# Designing a nanobody against a RelE/StbE family toxin

The target is an addiction module toxin of the RelE/StbE family from an uncultured archaeon, and the sequence may cover just one domain.

Target: MEYQIIWSIKAADQMRSFDRSVAKRIHEKVDQLYQNPERFVEKLVRYPYYRLRVGDYRVILDIKHESVRILILKVGHRSKIYER

Starting nanobody (VHH): EVQLVESGGGLVQAGGSLRLFCAASGFTISGQAMAWLRQAPGKRREWVALIIMGVYTEYADSVKDRFTISRDNAKNTVSLQMNSLKPEDTAIYFCARGGSLFASLWGQGTQVTVSS

Computed backbone of the complex, before any changes:
Amino acid sequence: MEYQIIWSIKAADQMRSFDRSVAKRIHEKVDQLYQNPERFVEKLVRYPYYRLRVGDYRVILDIKHESVRILILKVGHRSKIYER
Amino acid sequence: EVQLVESGGGLVQAGGSLRLFCAASGFTISGQAMAWLRQAPGKRREWVALIIMGVYTEYADSVKDRFTISRDNAKNTVSLQMNSLKPEDTAIYFCARGGSLFASLWGQGTQVTVSS
């Protein structure tokens, strides 16, 4: 089953704040979610969202199983990603 | 029903320019990461350029400053402007939904041939 990956404008804007190598690794890891997202993501405690770990960075995402979509909600350093 | 169709390829002399177009149907490109990839004869497919939301762009080192990726959400198209073309740019160019070689949807490709 192949998921469609949809980026929020917030997450796309956040990508501009990272070094090129970090941004490259993030979007490559995100692309890999389209077939087997459960292999790479962790369910967040007390939130209906998931996270993908990319080194010291995190991608916060939602998986819509019924519409077969992954929504990339925000990206950021692990020390800041959960404050908002 | 979901597809990507590339166009604009052709034969061009080294130093010349071409503009490639990718038309998407069956889905809207807004919200998507979209990319251009290429494959030369006998070589592995390689990534060329990426655009996310029209906000974030990135390029392979080999094409940086010569190629420009852009998107037109109203026309549901992605474009690749290729300047200062070199024989090593000769390849079939593919439009893809996704930002990398792991893209979920690919077009049929358009041939670009750069003669010396």

The site combines a strand, Q4 to W7, with a helical surface running from I9 to Y34. Numbering is sequential along each chain and follows no antibody scheme. All structures and changes in binding here are computed, not measured.

Mutations are always in the nanobody. Each round is compared with the reference, the best design so far, which at first is the starting sequence.

## The strand and the first helix

Round 1. What does Q32N+V55F do, in CDR1 and CDR2?

Prediction: binding is improved. The shorter amide at 32 keeps its hydrogen bond to target Q4. Binder V55 lies against target A12, D13 and R16, and phenylalanine also reaches I9, although binder M53 loses contact with target W7. Wider nonpolar coverage may help, but neither mutation is tested alone. Both carry forward.

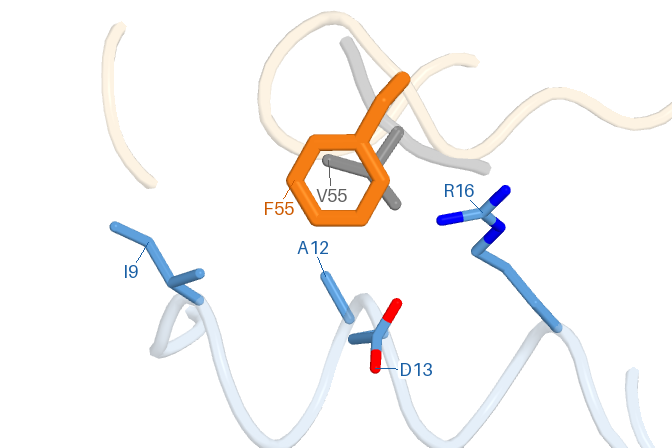
V55F beside target I9, A12, D13 and R16, with the old side chain gray, the new one orange and target residues blue. The close-ups each come from a single predicted structure, whose polar contacts are dashed; the discussion ignores those that don't recur across predictions.

Round 2. How does G31H+E58D fare, again in CDR1 and CDR2?

Prediction: binding is greatly reduced. Histidine keeps the glycine's backbone hydrogen bond to target W7, adds another and rests against I6. The shorter acid at 58 still forms a salt bridge with target R20. Binder N32 and F102 lose some packing, but the contacts do not explain so large a drop.

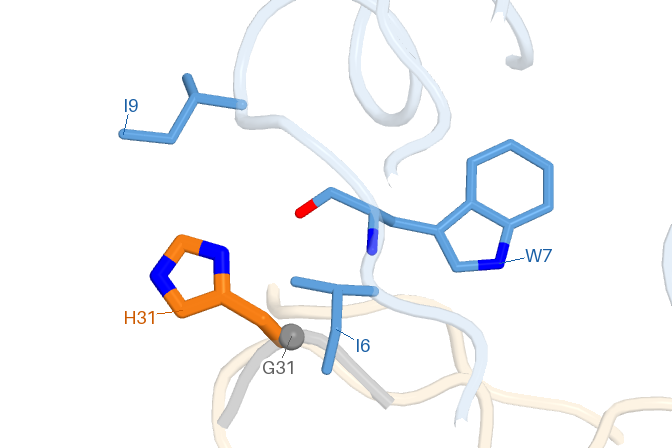
G31H with target I6, W7 and I9.

Round 3. What if a CDR3 mutation joins that pair, giving G31H+E58D+G99S?

Prediction: binding is again far weaker than the reference. Binder G99 normally bonds through its backbone to target D31. The variant has no reliable placement, so the serine's contacts cannot be read.

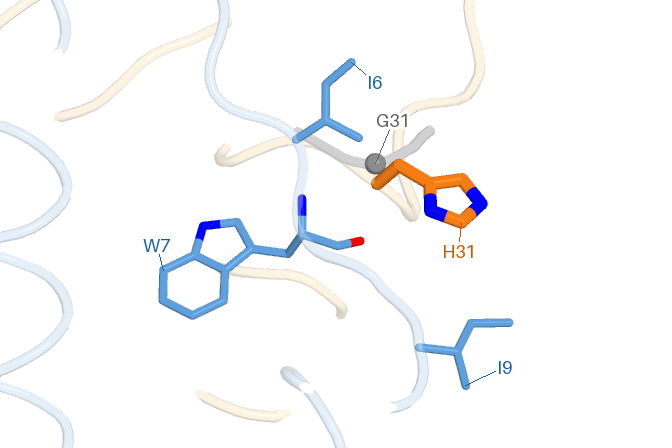
G31H near target I6, W7 and I9.

## CDR2 and CDR3 along the helices

Round 4. What happens with M53A+F55V+G99S, across CDR2 and CDR3?

Prediction: these mutations strengthen binding. Alanine gives up the methionine's packing against target I9, while the restored valine covers I9, A12 and D13. Binder N32 loses its bond to target Q4. Serine at 99 retains the backbone bond to target D31 and adds hydrogen bonds to both H27 and D31. A small hydroxyl suits these polar partners and plausibly contributes. This design becomes the reference.

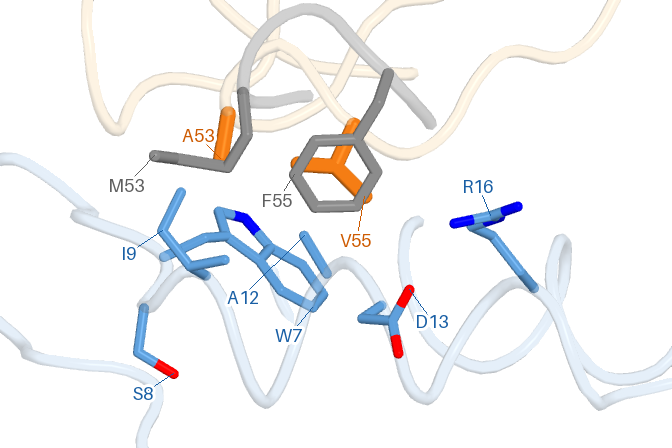
F55V and M53A with target W7, I9, A12, D13 and R16.

Round 5. What follows from G31S+I52A+A53Y, in CDR1 and CDR2?

Prediction: binding falls sharply, and the complex is too uncertain to interpret. Alanine removes most of the binder side chain that rests on target W7, while tyrosine puts bulk next door. Either could upset the fit.

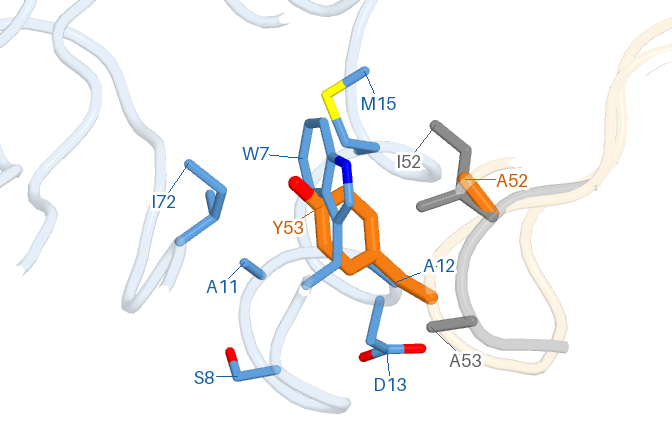
A53Y and I52A, overlaid on the earlier pose, near target W7, A12 and M15.

Round 6. How does F27L+S99Q+S100R, in CDR1 and CDR3, affect binding?

Prediction: it is much weaker. Binder position 27 goes from grazing target Q4 to having no lasting contact. Glutamine at 99 bonds to target W7 and D31 but abandons H27, and arginine at 100 replaces the serine's hydrogen bonds to D31 with a salt bridge. Binder G31 also loses its backbone bond to target W7, suggesting that the longer side chains shift the nanobody.

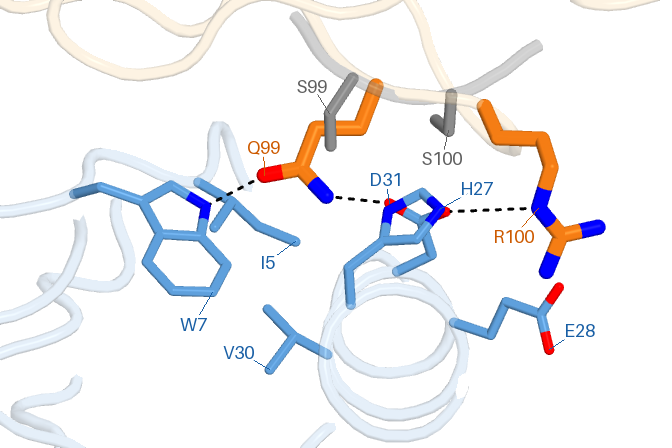
S99Q and S100R near target W7, H27 and D31, with the old binder overlaid on the new pose.

Round 7. What does G31R+L50Y+Y59W do, in CDR1 and CDR2?

Prediction: binding is heavily reduced, with no dependable pose. In the reference, binder L50 rests against target H27, while G31 and Y59 bond through their backbones to target W7 and R20. Every replacement is larger, so crowding is possible.

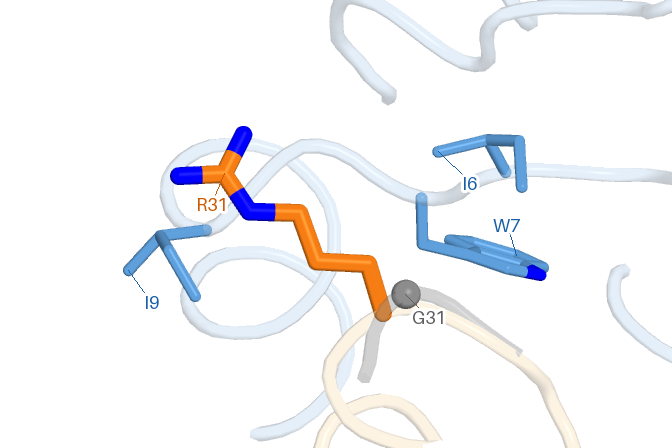
G31R near target I6, W7 and I9.

Round 8. What about F27H+I52L+S104R, one mutation in each CDR?

Prediction: the combination weakens binding greatly. Binder position 27 still only brushes target Q4. Leucine at 52 extends from target W7 to A12, M15 and H27, and arginine at 104 stays against Y34 while adding a salt bridge to E2. However, binder V55 loses target A12 and D13, so the new contacts may come at the expense of the existing fit.

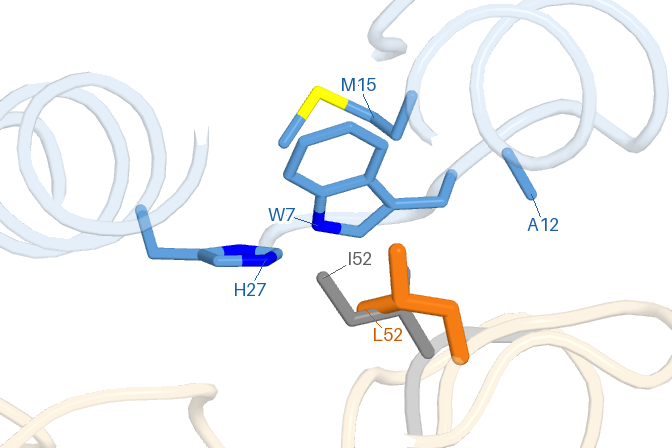
I52L among target W7, A12, M15 and H27.

## Around target M15, R20 and D31

Round 9. How does N32D+Y56H, in CDR1 and CDR2, compare?

Prediction: binding is far weaker, and the pose is unresolved. Binder Y56 lies against target M15, R16 and A23, a patch that the smaller, more polar histidine may cover poorly. Aspartate also puts a charge where the asparagine skims the target strand.

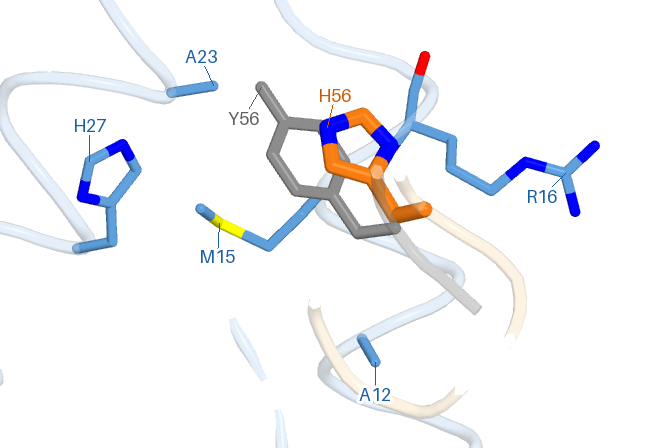
Y56H, overlaid on the earlier pose, near target M15, R16 and A23.

Round 10. What comes of G31I+E58Q, in the same loops?

Prediction: binding drops steeply. Isoleucine touches target I6, but the backbone bond to W7 disappears, perhaps because a branched side chain restricts the loop. Neutral glutamine trades the glutamate's salt bridge to target R20 and hydrogen bond to H27 for a bond to the R20 backbone. Either loss could matter.

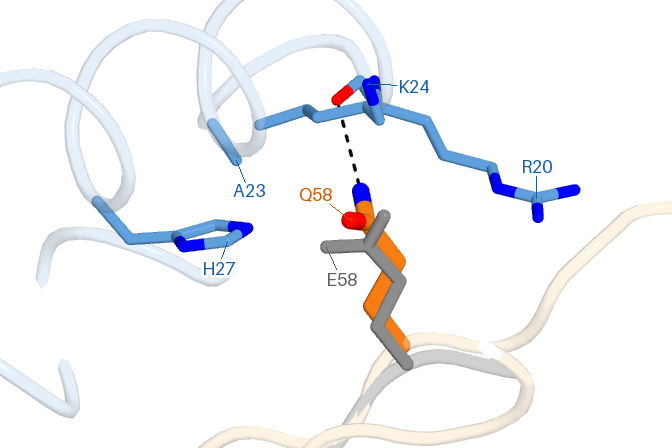
E58Q with target R20, A23, K24 and H27.

Round 11. What is the effect of Y56Q+S104F, in CDR2 and CDR3?

Prediction: binding is greatly reduced, and no trustworthy complex emerges. Glutamine lacks the broad ring that covers target M15, R16 and A23. Phenylalanine adds bulk where serine meets target Y34, so the cause cannot be assigned.

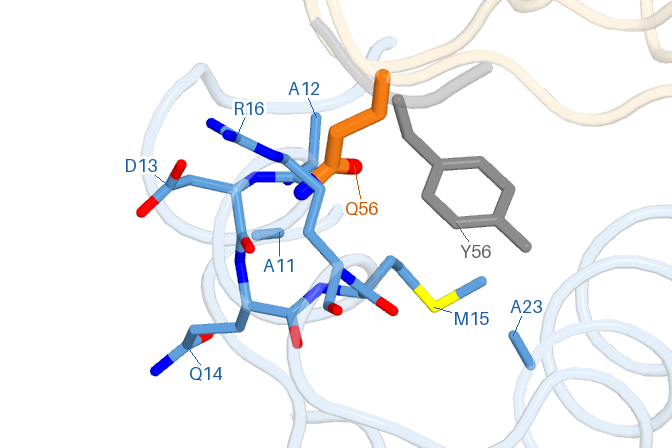
Y56Q, overlaid on the earlier pose, near target M15, R16 and A23.

Round 12. How does N32Y+A33V+S100A fare, in CDR1 and CDR3?

Prediction: binding weakens severely, leaving the placement uncertain. The CDR1 mutations enlarge residues that only skim the target strand. Alanine at 100 removes the hydroxyl that bonds to target D31, possibly depriving that acid of a partner.

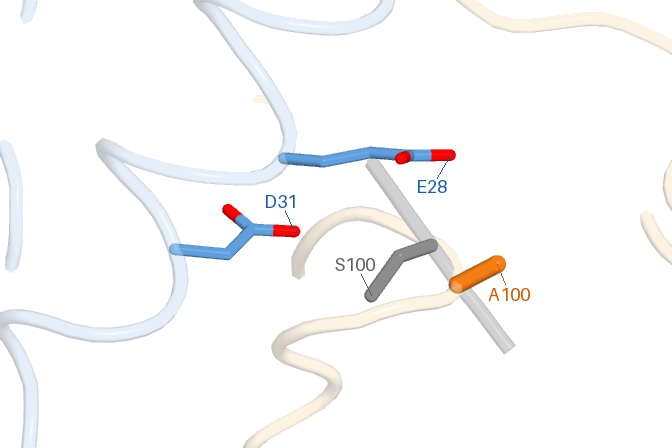
S100A, overlaid on the earlier pose, beside target E28 and D31.

Round 13. What happens with G31S+S99G, also in CDR1 and CDR3?

Prediction: binding is reduced. Serine at 31 preserves the backbone bond to target W7. Glycine at 99 makes backbone bonds to target H27 and D31 but loses the serine's side-chain contacts, and binder K64 comes near the like-charged target R20. With round 4, this suggests that serine helps at 99, though neither round isolates it.

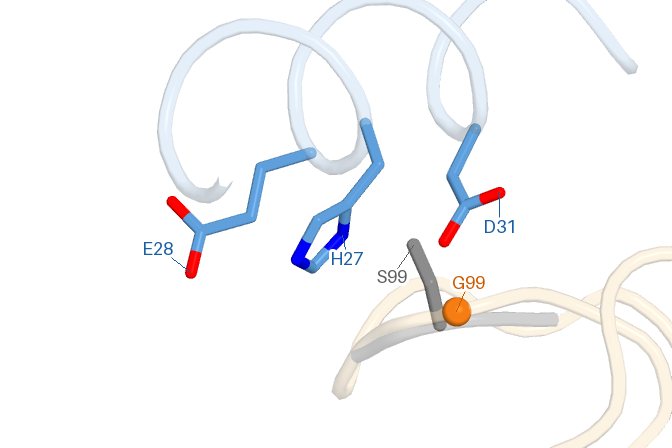
S99G with target H27, E28 and D31.

Round 14. What does I52L+Y56E+G98E do, in CDR2 and CDR3?

Prediction: it brings a large loss of binding, without a credible pose. Position 52 changes shape beside target W7, and 56 exchanges its ring for a charge on a largely nonpolar patch. Glutamate at 98, where glycine grazes target D31, could repel that acid.

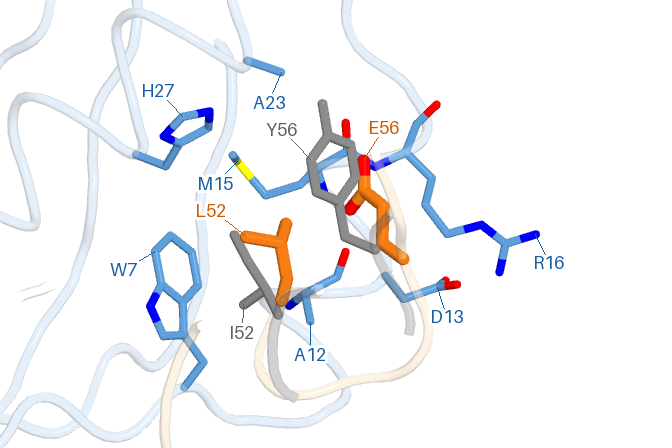
Y56E and I52L, overlaid on the earlier pose, near target W7, M15, R16 and A23.

Round 15. And Y56D+S100N+S104D, in those same loops?

Prediction: binding is much reduced, and the new contacts cannot be established. Aspartate at 56 might pair with target R16 but offers little surface to M15 and A23. The serines that meet target D31 and Y34 are also replaced, which clouds the cause.

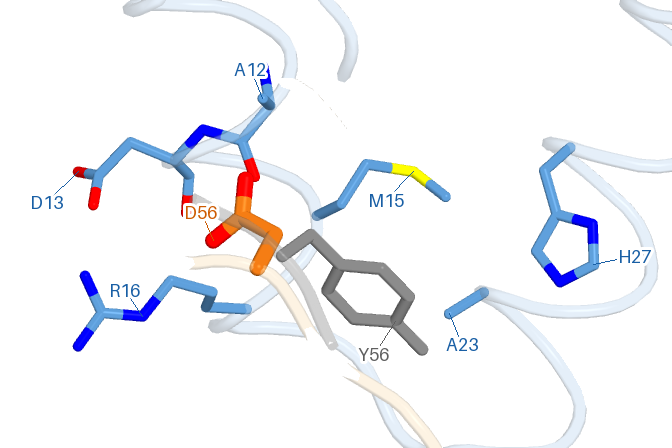
Y56D, overlaid on the earlier pose, near target M15, R16 and A23.

## The interface from target I6 to Y34

Round 16. What results from G31N+Y56L+S99G, spanning all the CDRs?

Prediction: binding is far weaker, with no settled pose. Leucine keeps position 56 hydrophobic, but may not match a flat ring against target M15, R16 and A23. Asparagine beside target W7 and the missing hydroxyl at 99 could also contribute.

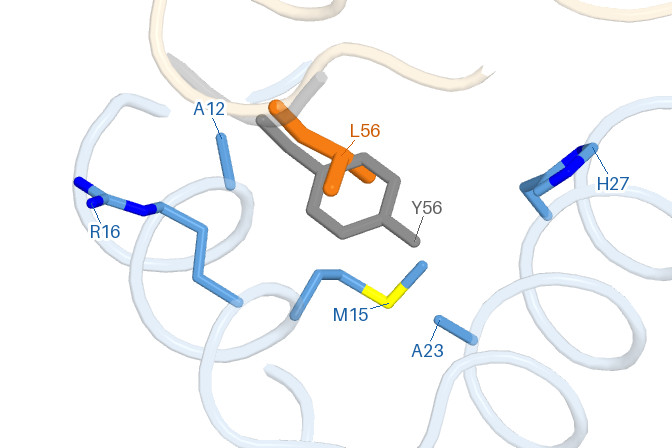
Y56L near target M15, R16 and A23.

Round 17. How does G31H+F102N+S104K, in CDR1 and CDR3, perform?

Prediction: binding is improved. Histidine lies against target I6 and I9 while keeping the backbone bond to W7. Position 102 has no persistent target contact before or after, and lysine, like serine, rests against target Y34. Binder E58 loses its salt bridge to target R20, and S99 its side-chain bond to target D31.

The histidine's packing may help, as may removing an apparently unused hydrophobic ring at 102. Since G31H also appears in rounds 2 and 3, E58D becomes the likelier suspect there. This design is the new reference.

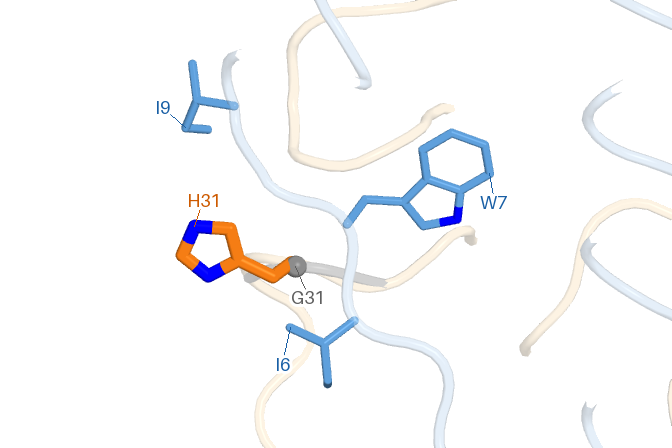
G31H with target I6, W7 and I9.

Round 18. What does E58S+S100F+K104L do, in CDR2 and CDR3?

Prediction: binding is greatly reduced. Serine at 58 loses the glutamate's bond to target H27, phenylalanine meets D31 without a hydroxyl to offer, and leucine leaves Y34. Binder I52 and S99 also lose packing against target H27, suggesting a looser hold on that helix.

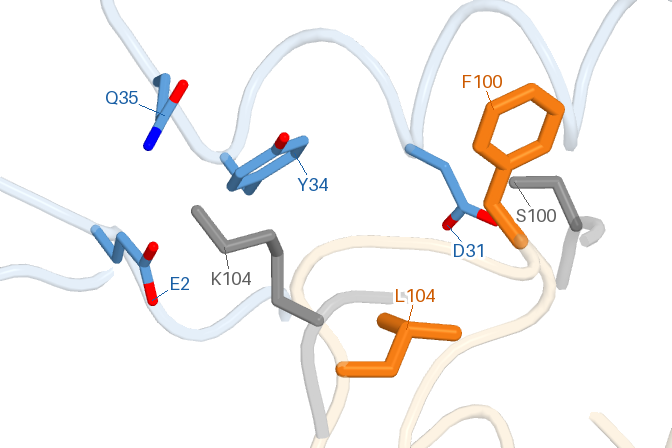
S100F and K104L near target E2, D31, Y34 and Q35.

## What the target wants from a binder

The best design comes from round 17 and differs from the start by G31H+Q32N+M53A+G99S+F102N+S104K. Its predicted binding is greatly improved, and its interface is modelled with confidence.

Final nanobody: EVQLVESGGGLVQAGGSLRLFCAASGFTISHNAMAWLRQAPGKRREWVALIIAGVYTEYADSVKDRFTISRDNAKNTVSLQMNSLKPEDTAIYFCARGSSLNAKLWGQGTQVTVSS

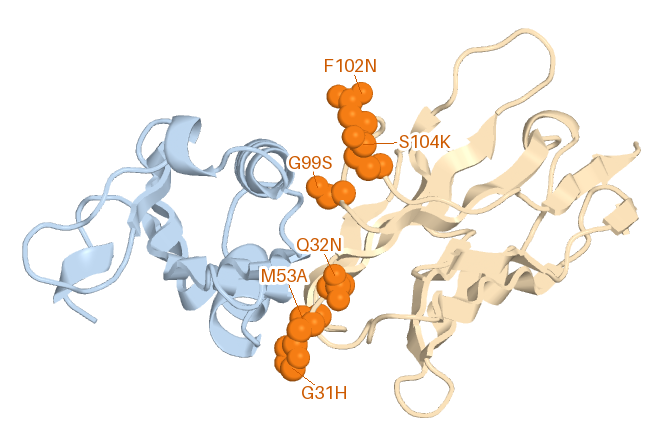
The final complex, with the target pale blue, the binder pale orange and side chains that differ from the start as orange spheres.

Mutations always came in groups, so preferences at single positions are inferences. At the strand, the predictions favor a backbone bond from binder position 31 to target W7, with histidine there covering I6 and I9. In CDR2 they favor aliphatic side chains: L50 against target H27, I52 against W7 and H27, and V55 along the first helix. Position 56 appears to need a broad aromatic ring over target M15, R16 and A23, as every design replacing its tyrosine fares far worse.

The polar surface favors small hydroxyls at binder positions 99 and 100, serving target H27 and D31. Binder E58 bonds to target H27, while the Y59 backbone and framework D61 hold target R20. Lysine at 104 fits against target Y34.

The predictions argue against replacing binder I52, Y56, E58 or S100, and against adding contacts or salt bridges at the cost of the backbone bond to target W7 or the packing along the helices.